# A minibinder against a bacterial ketosteroid isomerase-related protein

The starting design was an 86-residue, four-helix minibinder, modelled against a largely hydrophobic patch on a bacterial ketosteroid isomerase-related protein.

Target sequence: MTAEAELITRFYAAFQRRDWAAMAACYHPEAQFSDPAFTDLRGRAPGAMWRMLLEGATDLAVSFSAVEGAAGRGSANWVAVYPFSQTGRTVTNRIHAQFEFRDGLIWRHRDQFDFWAWSRMALGLPGYLLGWSPLLRNKVRKMAGQRLQRFIDKHPEYR

Starting design: SDEERAEEDLVVEQLLGAISRVAGMPVDPDLLAESQAAIREAGLERSLAALRGIVADDDPDDDDLDARLKRALREVLAQYEERKRR

Co-folded model of the target and the binder:
């Protein structure tokens, strides 16, 4: 197993244990993360996001597969099953992760998932009606960003 | 009750119809059925409250697709509230 694949495996194993400190330790100090809800998180913000999500999620189950890594890049598939905190609705989110590495650490991390499918599960009717549109995506991004900023304000170690 | 279910189905049809008119897209029957099922699972009032929160803020100077969608959906919600009071 390559160093890249070992690091990816270590990241998701830590996620499964709810060990957000170990997850954050996998990131390069100048790391960048993005997914459909959290655009362009830099530095310590990705670690803060994972902690915020783990502290807010009850009964979160993480599984992962198809870990690949070589030549400074990597990928994996993972699934998150959790009750969405705002609605209590059960989400099963299927995510494809792509990674770039620098100095033996995750430097760039992009998660991709079907936002409309996620929004139907998480939000119900608003997701069915609007999840295809920028209206709902932009609203979710704004709310997610504001929540993360409030979290970082209360935990200055992530600044 | 059959009456409550009919009202649930109607408001979903009205919401999708409004989206169809504003966005220029035909109503997808599978999306309609799934939306009606989502209402039955989550409850009508909880579902409408969530939708209200998403479409509430409006800059009256905006007339892009998103602004037009929000106004059309608020109109349908207002009509529902009017019916509920009777």
């Amino acid at each position: 197993m390559t160093a890249e694949a070992e690091l990816i495996t270590r990241f998701y194993a830590a996620f499964q244990r709810r060990d957000w400190a170990a997850m954050a330790a996998c990131y390069h100090p100048e790391a960048q993360f993005s997914d459909p809800a959290f655009t362009d998180l830099r530095g310590r913000a990705p670690g803060a996001m994972w902690r915020m999500l783990l502290e807010g999620a009850t009964d979160l189950a993480v599984s992962f597969s198809a870990v690949e890594g070589a030549a400074g890049r990597g990928s994996a598939n993972w699934v998150a099953v959790y009750p969405f905190s705002q609605t209590g609705r059960t989400v099963t989110n299927r995510i494809h992760a792509q990674f770039e590495f620098r100095d033996g650490l995750i430097w760039r991390h992009r998660d991709q998932f079907d936002f409309w499918a996620w929004s139907r599960m998480a939000l119900g009717l608003p997701g069915y009606l609007l999840g295809w549109s920028p209206l709902l995506r932009n609203k979710v991004r704004k709310m997610a960003g504001q929540r993360l900023q409030r979290f970082i304000d209360k935990h200055p170690e992530y600044r | 009750s059959d009456e409550e279910r009919a009202e649930e189905d109607l408001v979903v049809e009205q919401l999708l119809g409004a989206i169809s008119r504003v966005a220029g897209m035909p109503v997808d029957p599978d999306l309609l059925a799934e939306s009606q099922a989502a209402i039955r699972e989550a409850g009508l009032e909880r579902s409408l409250a969530a939708l209200r929160g998403i479409v509430a803020d409006d800059d009256p100077d905006d007339d892009d697709l998103d602004a037009r969608l929000k106004r059309a959906l608020r109109e349908v919600l207002a009509q529902y509230e009017e019916r509920k009071r009777r």

Binder helix 1 lay against target Leu129, and the following loop met Trp132. Helix 2 covered target Trp116, Leu125 and Tyr128, helix 3 met Leu125, Pro126 and Leu136, and helix 4 reached Leu130, Trp132 and Leu135. All structures and binding effects were computed, not measured, and may be mistaken.

## Helices 1 to 3 around target Leu125 to Leu129

Against the starting design, proline in place of Ala50 was predicted to tie on binding. Both residues touched target Pro126. Proline often strains a helix, but no net cost showed here, and alanine was kept.

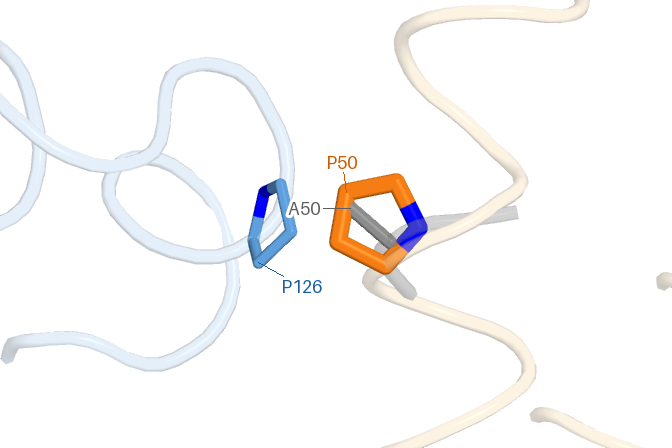
Proline in place of Ala50 beside target Pro126, with the old side chain gray, the new one orange and the target's residues blue. These views use one predicted model apiece and draw its polar contacts as dashes; a bond that most other predictions lack is treated as absent in the text.

The variant with glutamine in place of Leu16 was computed to be a greatly improved binder, and it became the working design. Glutamine kept the contact with target Leu129, while binder Asp59 gained a salt bridge to target Lys142. The local contact did not explain the gain, which may have reflected a shift in how the binder sat.

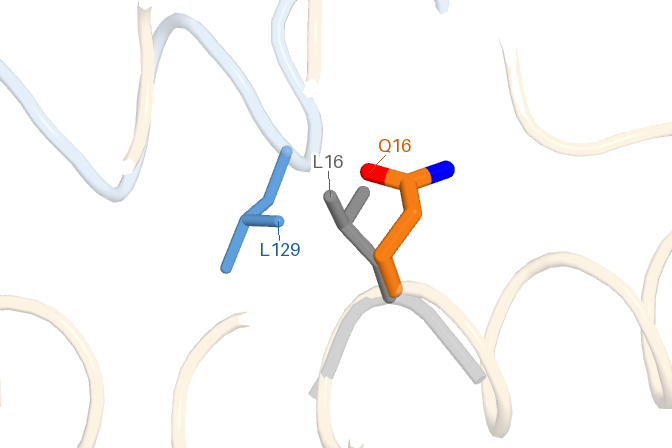
Glutamine in place of Leu16, beside target Leu129.

With leucine in place of Glu34, predicted binding got much worse. Either side chain rested on target Tyr128, so the contacts left the loss unexplained. Glutamate stayed.

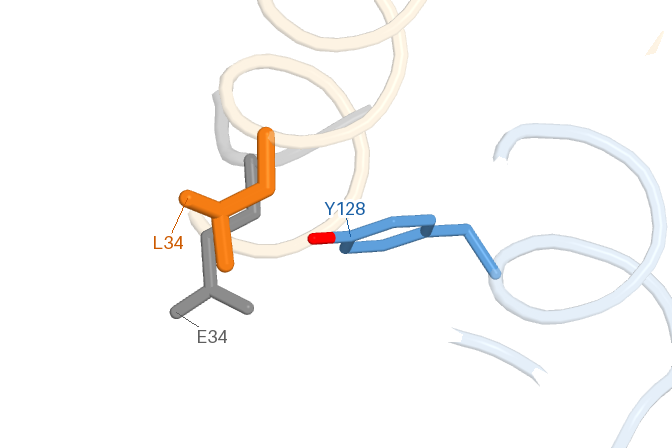
Leucine in place of Glu34, beside target Tyr128.

For tyrosines in place of both Ser35 and Lys70, the computed verdict was strongly unfavorable. Ser35 had only grazed target Leu125 and Tyr128, and Lys70 had lain against target Leu135. The variant could not be placed reliably and was dropped. Either ring might have crowded the interface.

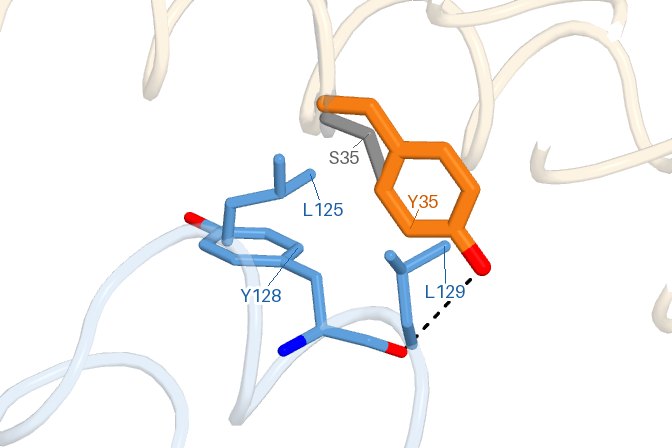
Tyrosine in place of Ser35, near target Leu125, Tyr128 and Leu129.

The outcome of alanine in place of Gln16, with valine in place of Ile54, was a large predicted loss of binding. Gln16 had met target Leu129, and Ile54 had touched target Pro126, Leu136 and Lys139. No dependable binding mode emerged, and the pair was set aside. Shortening either side chain could have loosened the fit.

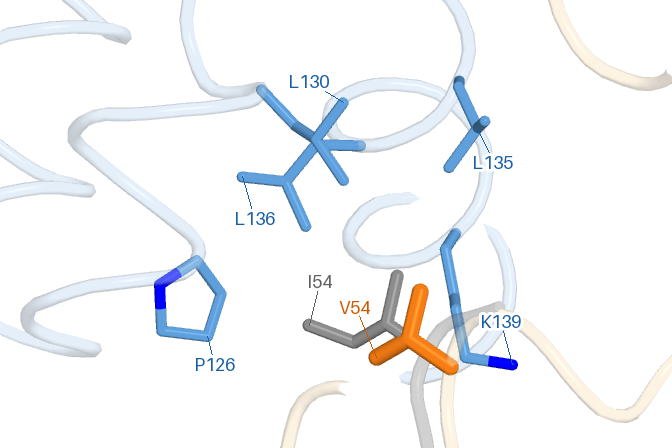
Valine in place of Ile54, overlaid on the earlier design's pose near target Pro126, Leu136 and Lys139.

Phenylalanine in place of Glu34 came with tyrosine in place of Ser35, and modelled binding worsened sharply. The original residues had sat by target Tyr128, but the variant's position was uncertain, and it was discarded. Both variants carrying Tyr35 had fared badly, suggesting limited room there, although that mutation was not isolated.

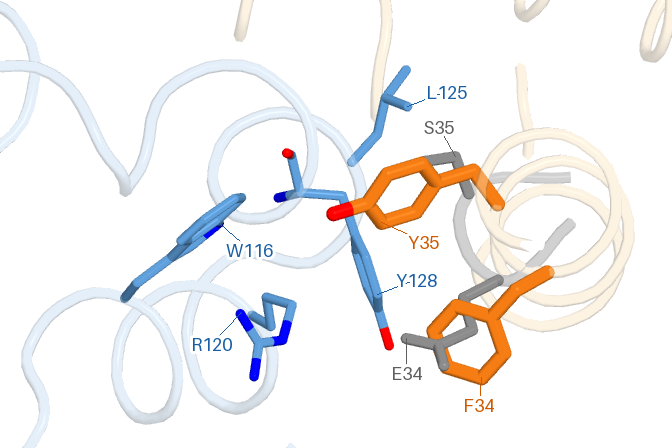
Phenylalanine in place of Glu34 and tyrosine in place of Ser35, overlaid on the earlier pose near target Trp116, Leu125 and Tyr128.

## The acidic loop and its flanking helices

Against the working design, asparagine in place of Asp59 was expected to lose on binding. The salt bridge to target Lys142 disappeared, and asparagine found no lasting contact. Because the two side chains are similar in size, the charge probably mattered. Aspartate was retained.

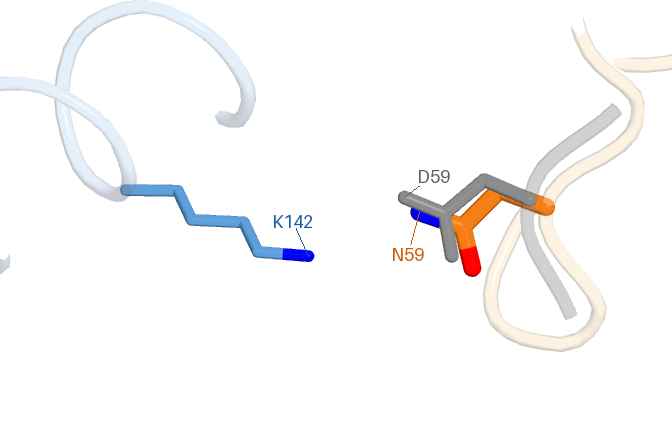
Asparagine in place of Asp59, with target Lys142.

The variant with phenylalanine in place of Ala50 and isoleucine in place of Asp66 was predicted to be an equivalent binder. Position 50 exchanged target Pro126 for Gln86 and Thr87. Ile66 touched target Pro134 and Leu135 but lacked aspartate's hydrogen bond to the Leu135 backbone. A gain may have offset a loss, and neither mutation was kept.

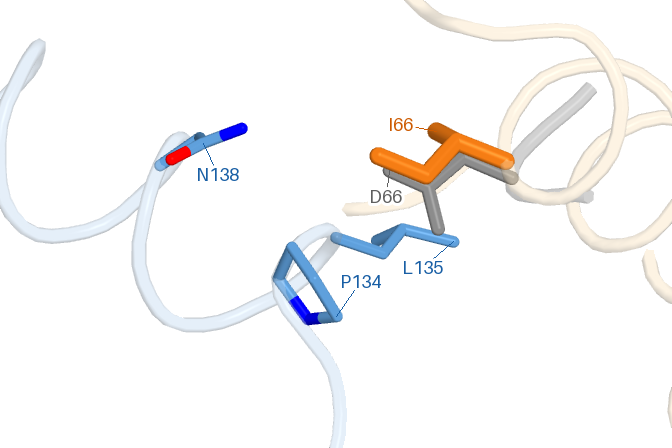
Isoleucine in place of Asp66, near target Pro134, Leu135 and Asn138.

## The target's aromatic residues and Leu135

When it came to valine in place of Ala23, computed binding got far worse. Alanine had nestled against target Trp132, whereas the valine variant had no convincing placement. A branched side chain may have been too bulky there, or less suited to the helix. Alanine remained.

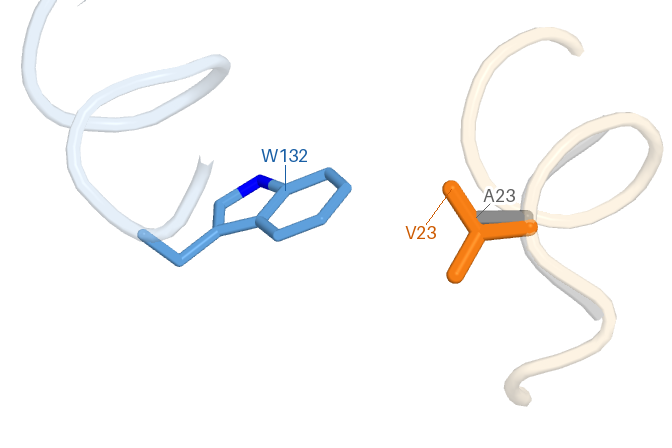
Valine in place of Ala23, overlaid on the earlier pose beside target Trp132.

For glutamate in place of Leu31, the predicted verdict was heavily unfavorable. Leucine had covered target Trp116, and without it the model settled on no clear arrangement. Putting a charge into a hydrophobic contact was the likely cost, and leucine stayed.

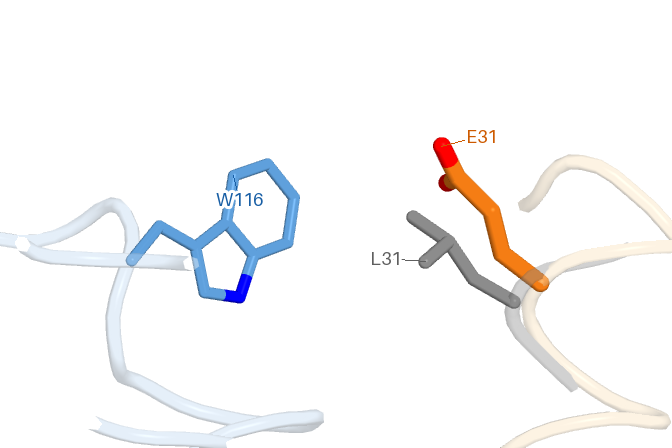
Glutamate in place of Leu31, overlaid on the earlier pose beside target Trp116.

The result of alanine in place of Glu34 and serine in place of Asp66 was a predicted gain in binding, and both entered the working design. Ala34 still met target Tyr128, and Ser66 preserved both the packing and the backbone hydrogen bond at target Leu135. Binder Leu65 also gained a contact with target Trp132. Smaller, uncharged residues may have allowed closer seating, but neither mutation could be credited alone.

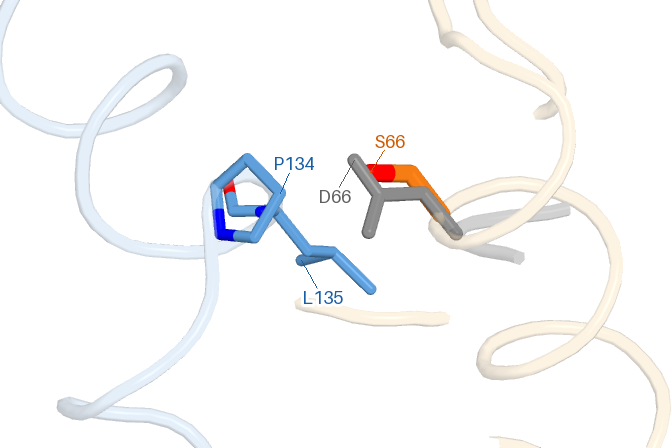
Serine in place of Asp66, near target Pro134 and Leu135.

Phenylalanine was put in place of Leu69, and modelled binding worsened greatly. Leucine had spanned target Trp132 and Leu135, while the ring met only Trp132. Binder Ala23 and Met25 lost that tryptophan, and Ile54 lost target Lys139, as though the larger residue had wedged the surfaces apart. The mutation was dropped.

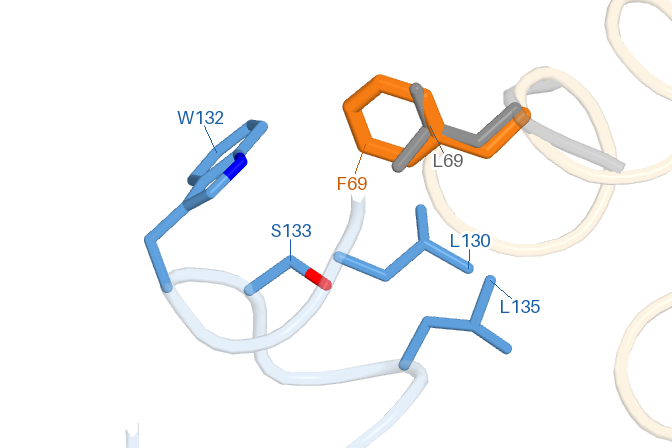
Phenylalanine in place of Leu69, near target Leu130, Trp132 and Leu135.

Compared with the working design, tryptophan in place of Ser66 was predicted to lose by a wide margin. It reached target Trp132, Ser133 and Pro134 but gave up the hydrogen bond and packing at Leu135. Binder Ala23 and Leu65 also came away from Trp132, suggesting that the ring disturbed the surrounding fit. Serine was kept.

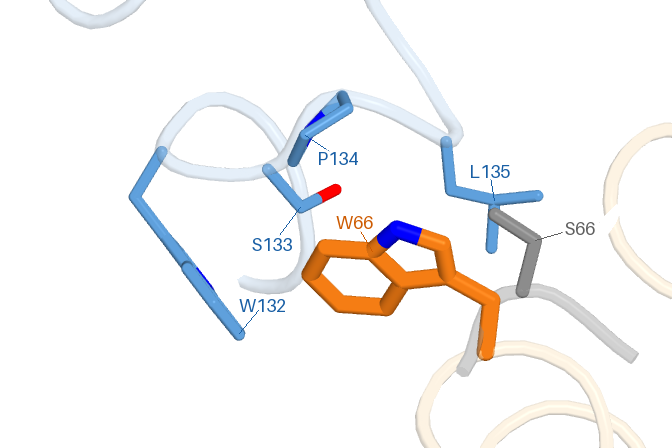
Tryptophan in place of Ser66, with target Trp132, Ser133, Pro134 and Leu135.

## The edge near target Thr87 and the central patch

The variant with leucine in place of Ala50 was computed to be an improved binder and became the working design. Its contact moved from target Pro126 to Thr87, and binder Arg46 gained a hydrogen bond to the Thr87 backbone. Binder Leu51 lost target Leu129 and Ile54 lost target Lys139, but leucine's longer reach apparently outweighed those losses.

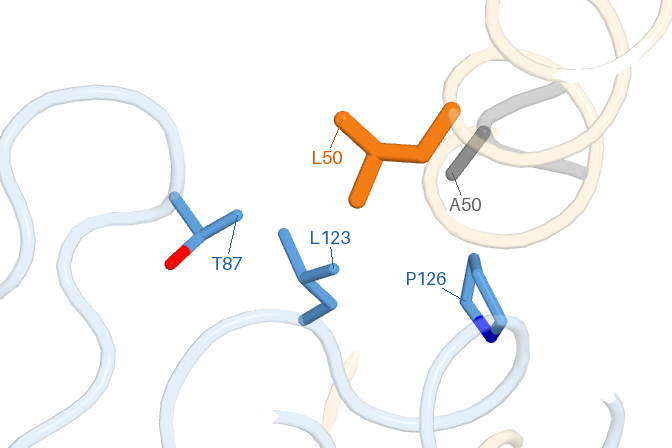
Leucine in place of Ala50, near target Thr87, Leu123 and Pro126.

With phenylalanine in place of Ala23 and tyrosine in place of Glu41, expected binding got much worse. Position 23 still met target Trp132, and position 41 still only brushed target Arg89. However, binder Met25 and Leu65 lost Trp132, and Ser66 lost its hydrogen bond. Crowding at position 23 would fit the earlier valine result, though the tyrosine could have contributed. Neither was retained.

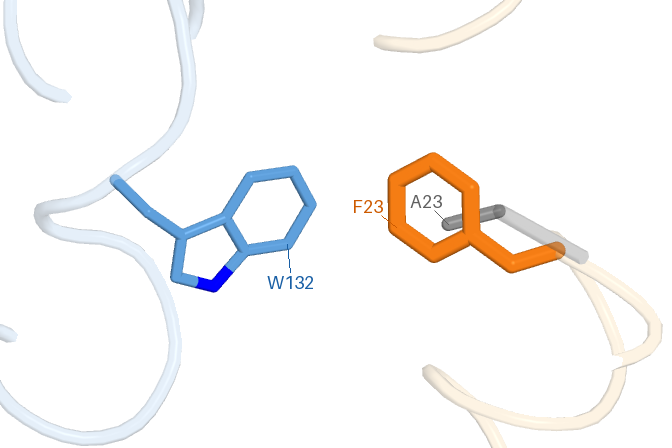
Phenylalanine in place of Ala23, beside target Trp132.

For methionine in place of Arg46, the computed verdict was neutral. The hydrogen bond to the backbone of target Thr87 vanished without a stable replacement, which suggested that it added little. The working design kept arginine.

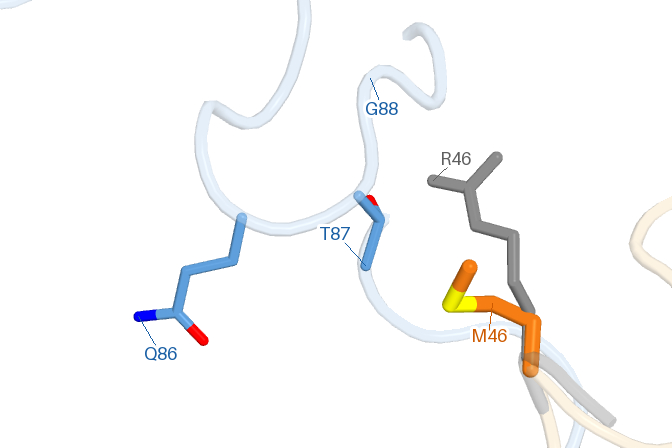
Methionine in place of Arg46, near target Gln86, Thr87 and Gly88.

The outcome of arginine in place of Ile54 was a severe loss of predicted binding. Isoleucine had fitted against target Pro126 and Leu136, and the arginine variant yielded no trustworthy complex. A long, charged side chain probably suited that nonpolar site poorly, and isoleucine stayed.

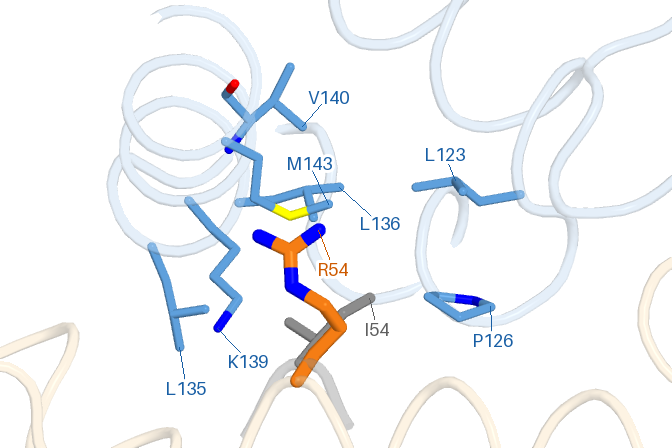
Arginine in place of Ile54, overlaid on the earlier pose near target Pro126, Leu136 and Lys139.

Lysine in place of Ala34 was paired with aspartate in place of Glu41, and modelled binding held. Lysine kept the contact with target Tyr128, position 41 lost its faint touch on target Arg89, and binder Arg46 lost its hydrogen bond to target Thr87. These edge contacts appeared dispensable, and the pair was not carried forward.

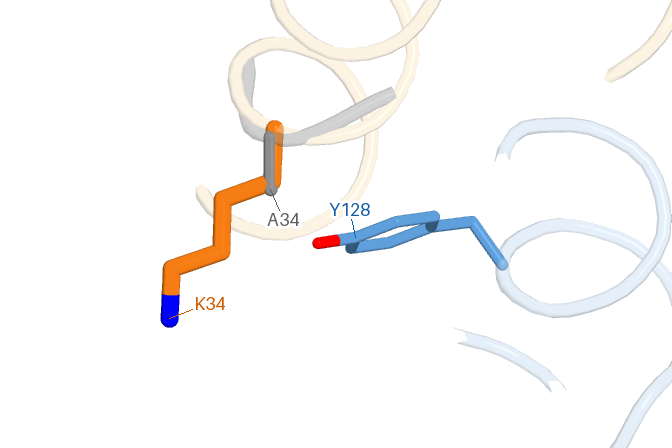
Lysine in place of Ala34, beside target Tyr128.

## The whole interface

The best design carried glutamine in place of Leu16, alanine in place of Glu34, leucine in place of Ala50 and serine in place of Asp66. It was predicted to bind far better than the start, through a confidently modelled interface.

Final design: SDEERAEEDLVVEQLQGAISRVAGMPVDPDLLAASQAAIREAGLERSLALLRGIVADDDPDDDDLSARLKRALREVLAQYEERKRR

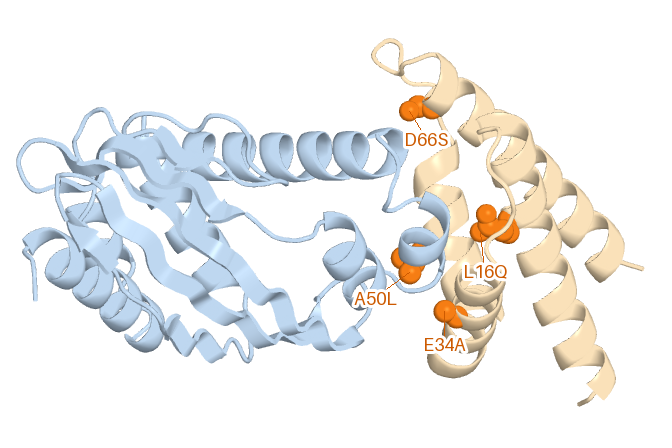
The final complex, with the target pale blue, the binder pale orange and the side chains that differ from the start as orange spheres.

The predictions favored a closely fitted hydrophobic center: binder Leu31 on target Trp116 and Tyr128, Ile54 on Pro126 and Leu136, Leu69 on Trp132 and Leu135, and a small Ala23 against Trp132. Around it, they favored glutamine at binder position 16, leucine at 50 reaching target Thr87, and a negative charge at 59 facing target Lys142. Alanine at 34 and a small, hydrogen-bonding serine at 66 were favored as a pair, while position 46 tolerated losing its hydrogen bond.

On the binder, the predictions argued against glutamate at 31, arginine at 54, leucine at 34, extra bulk at 23 and large rings at 66 or 69. Tyrosine at 35 was also suspect, though only from paired mutations. Above all, they favored leaving room for target Trp132, where larger side chains repeatedly came at the expense of neighboring contacts.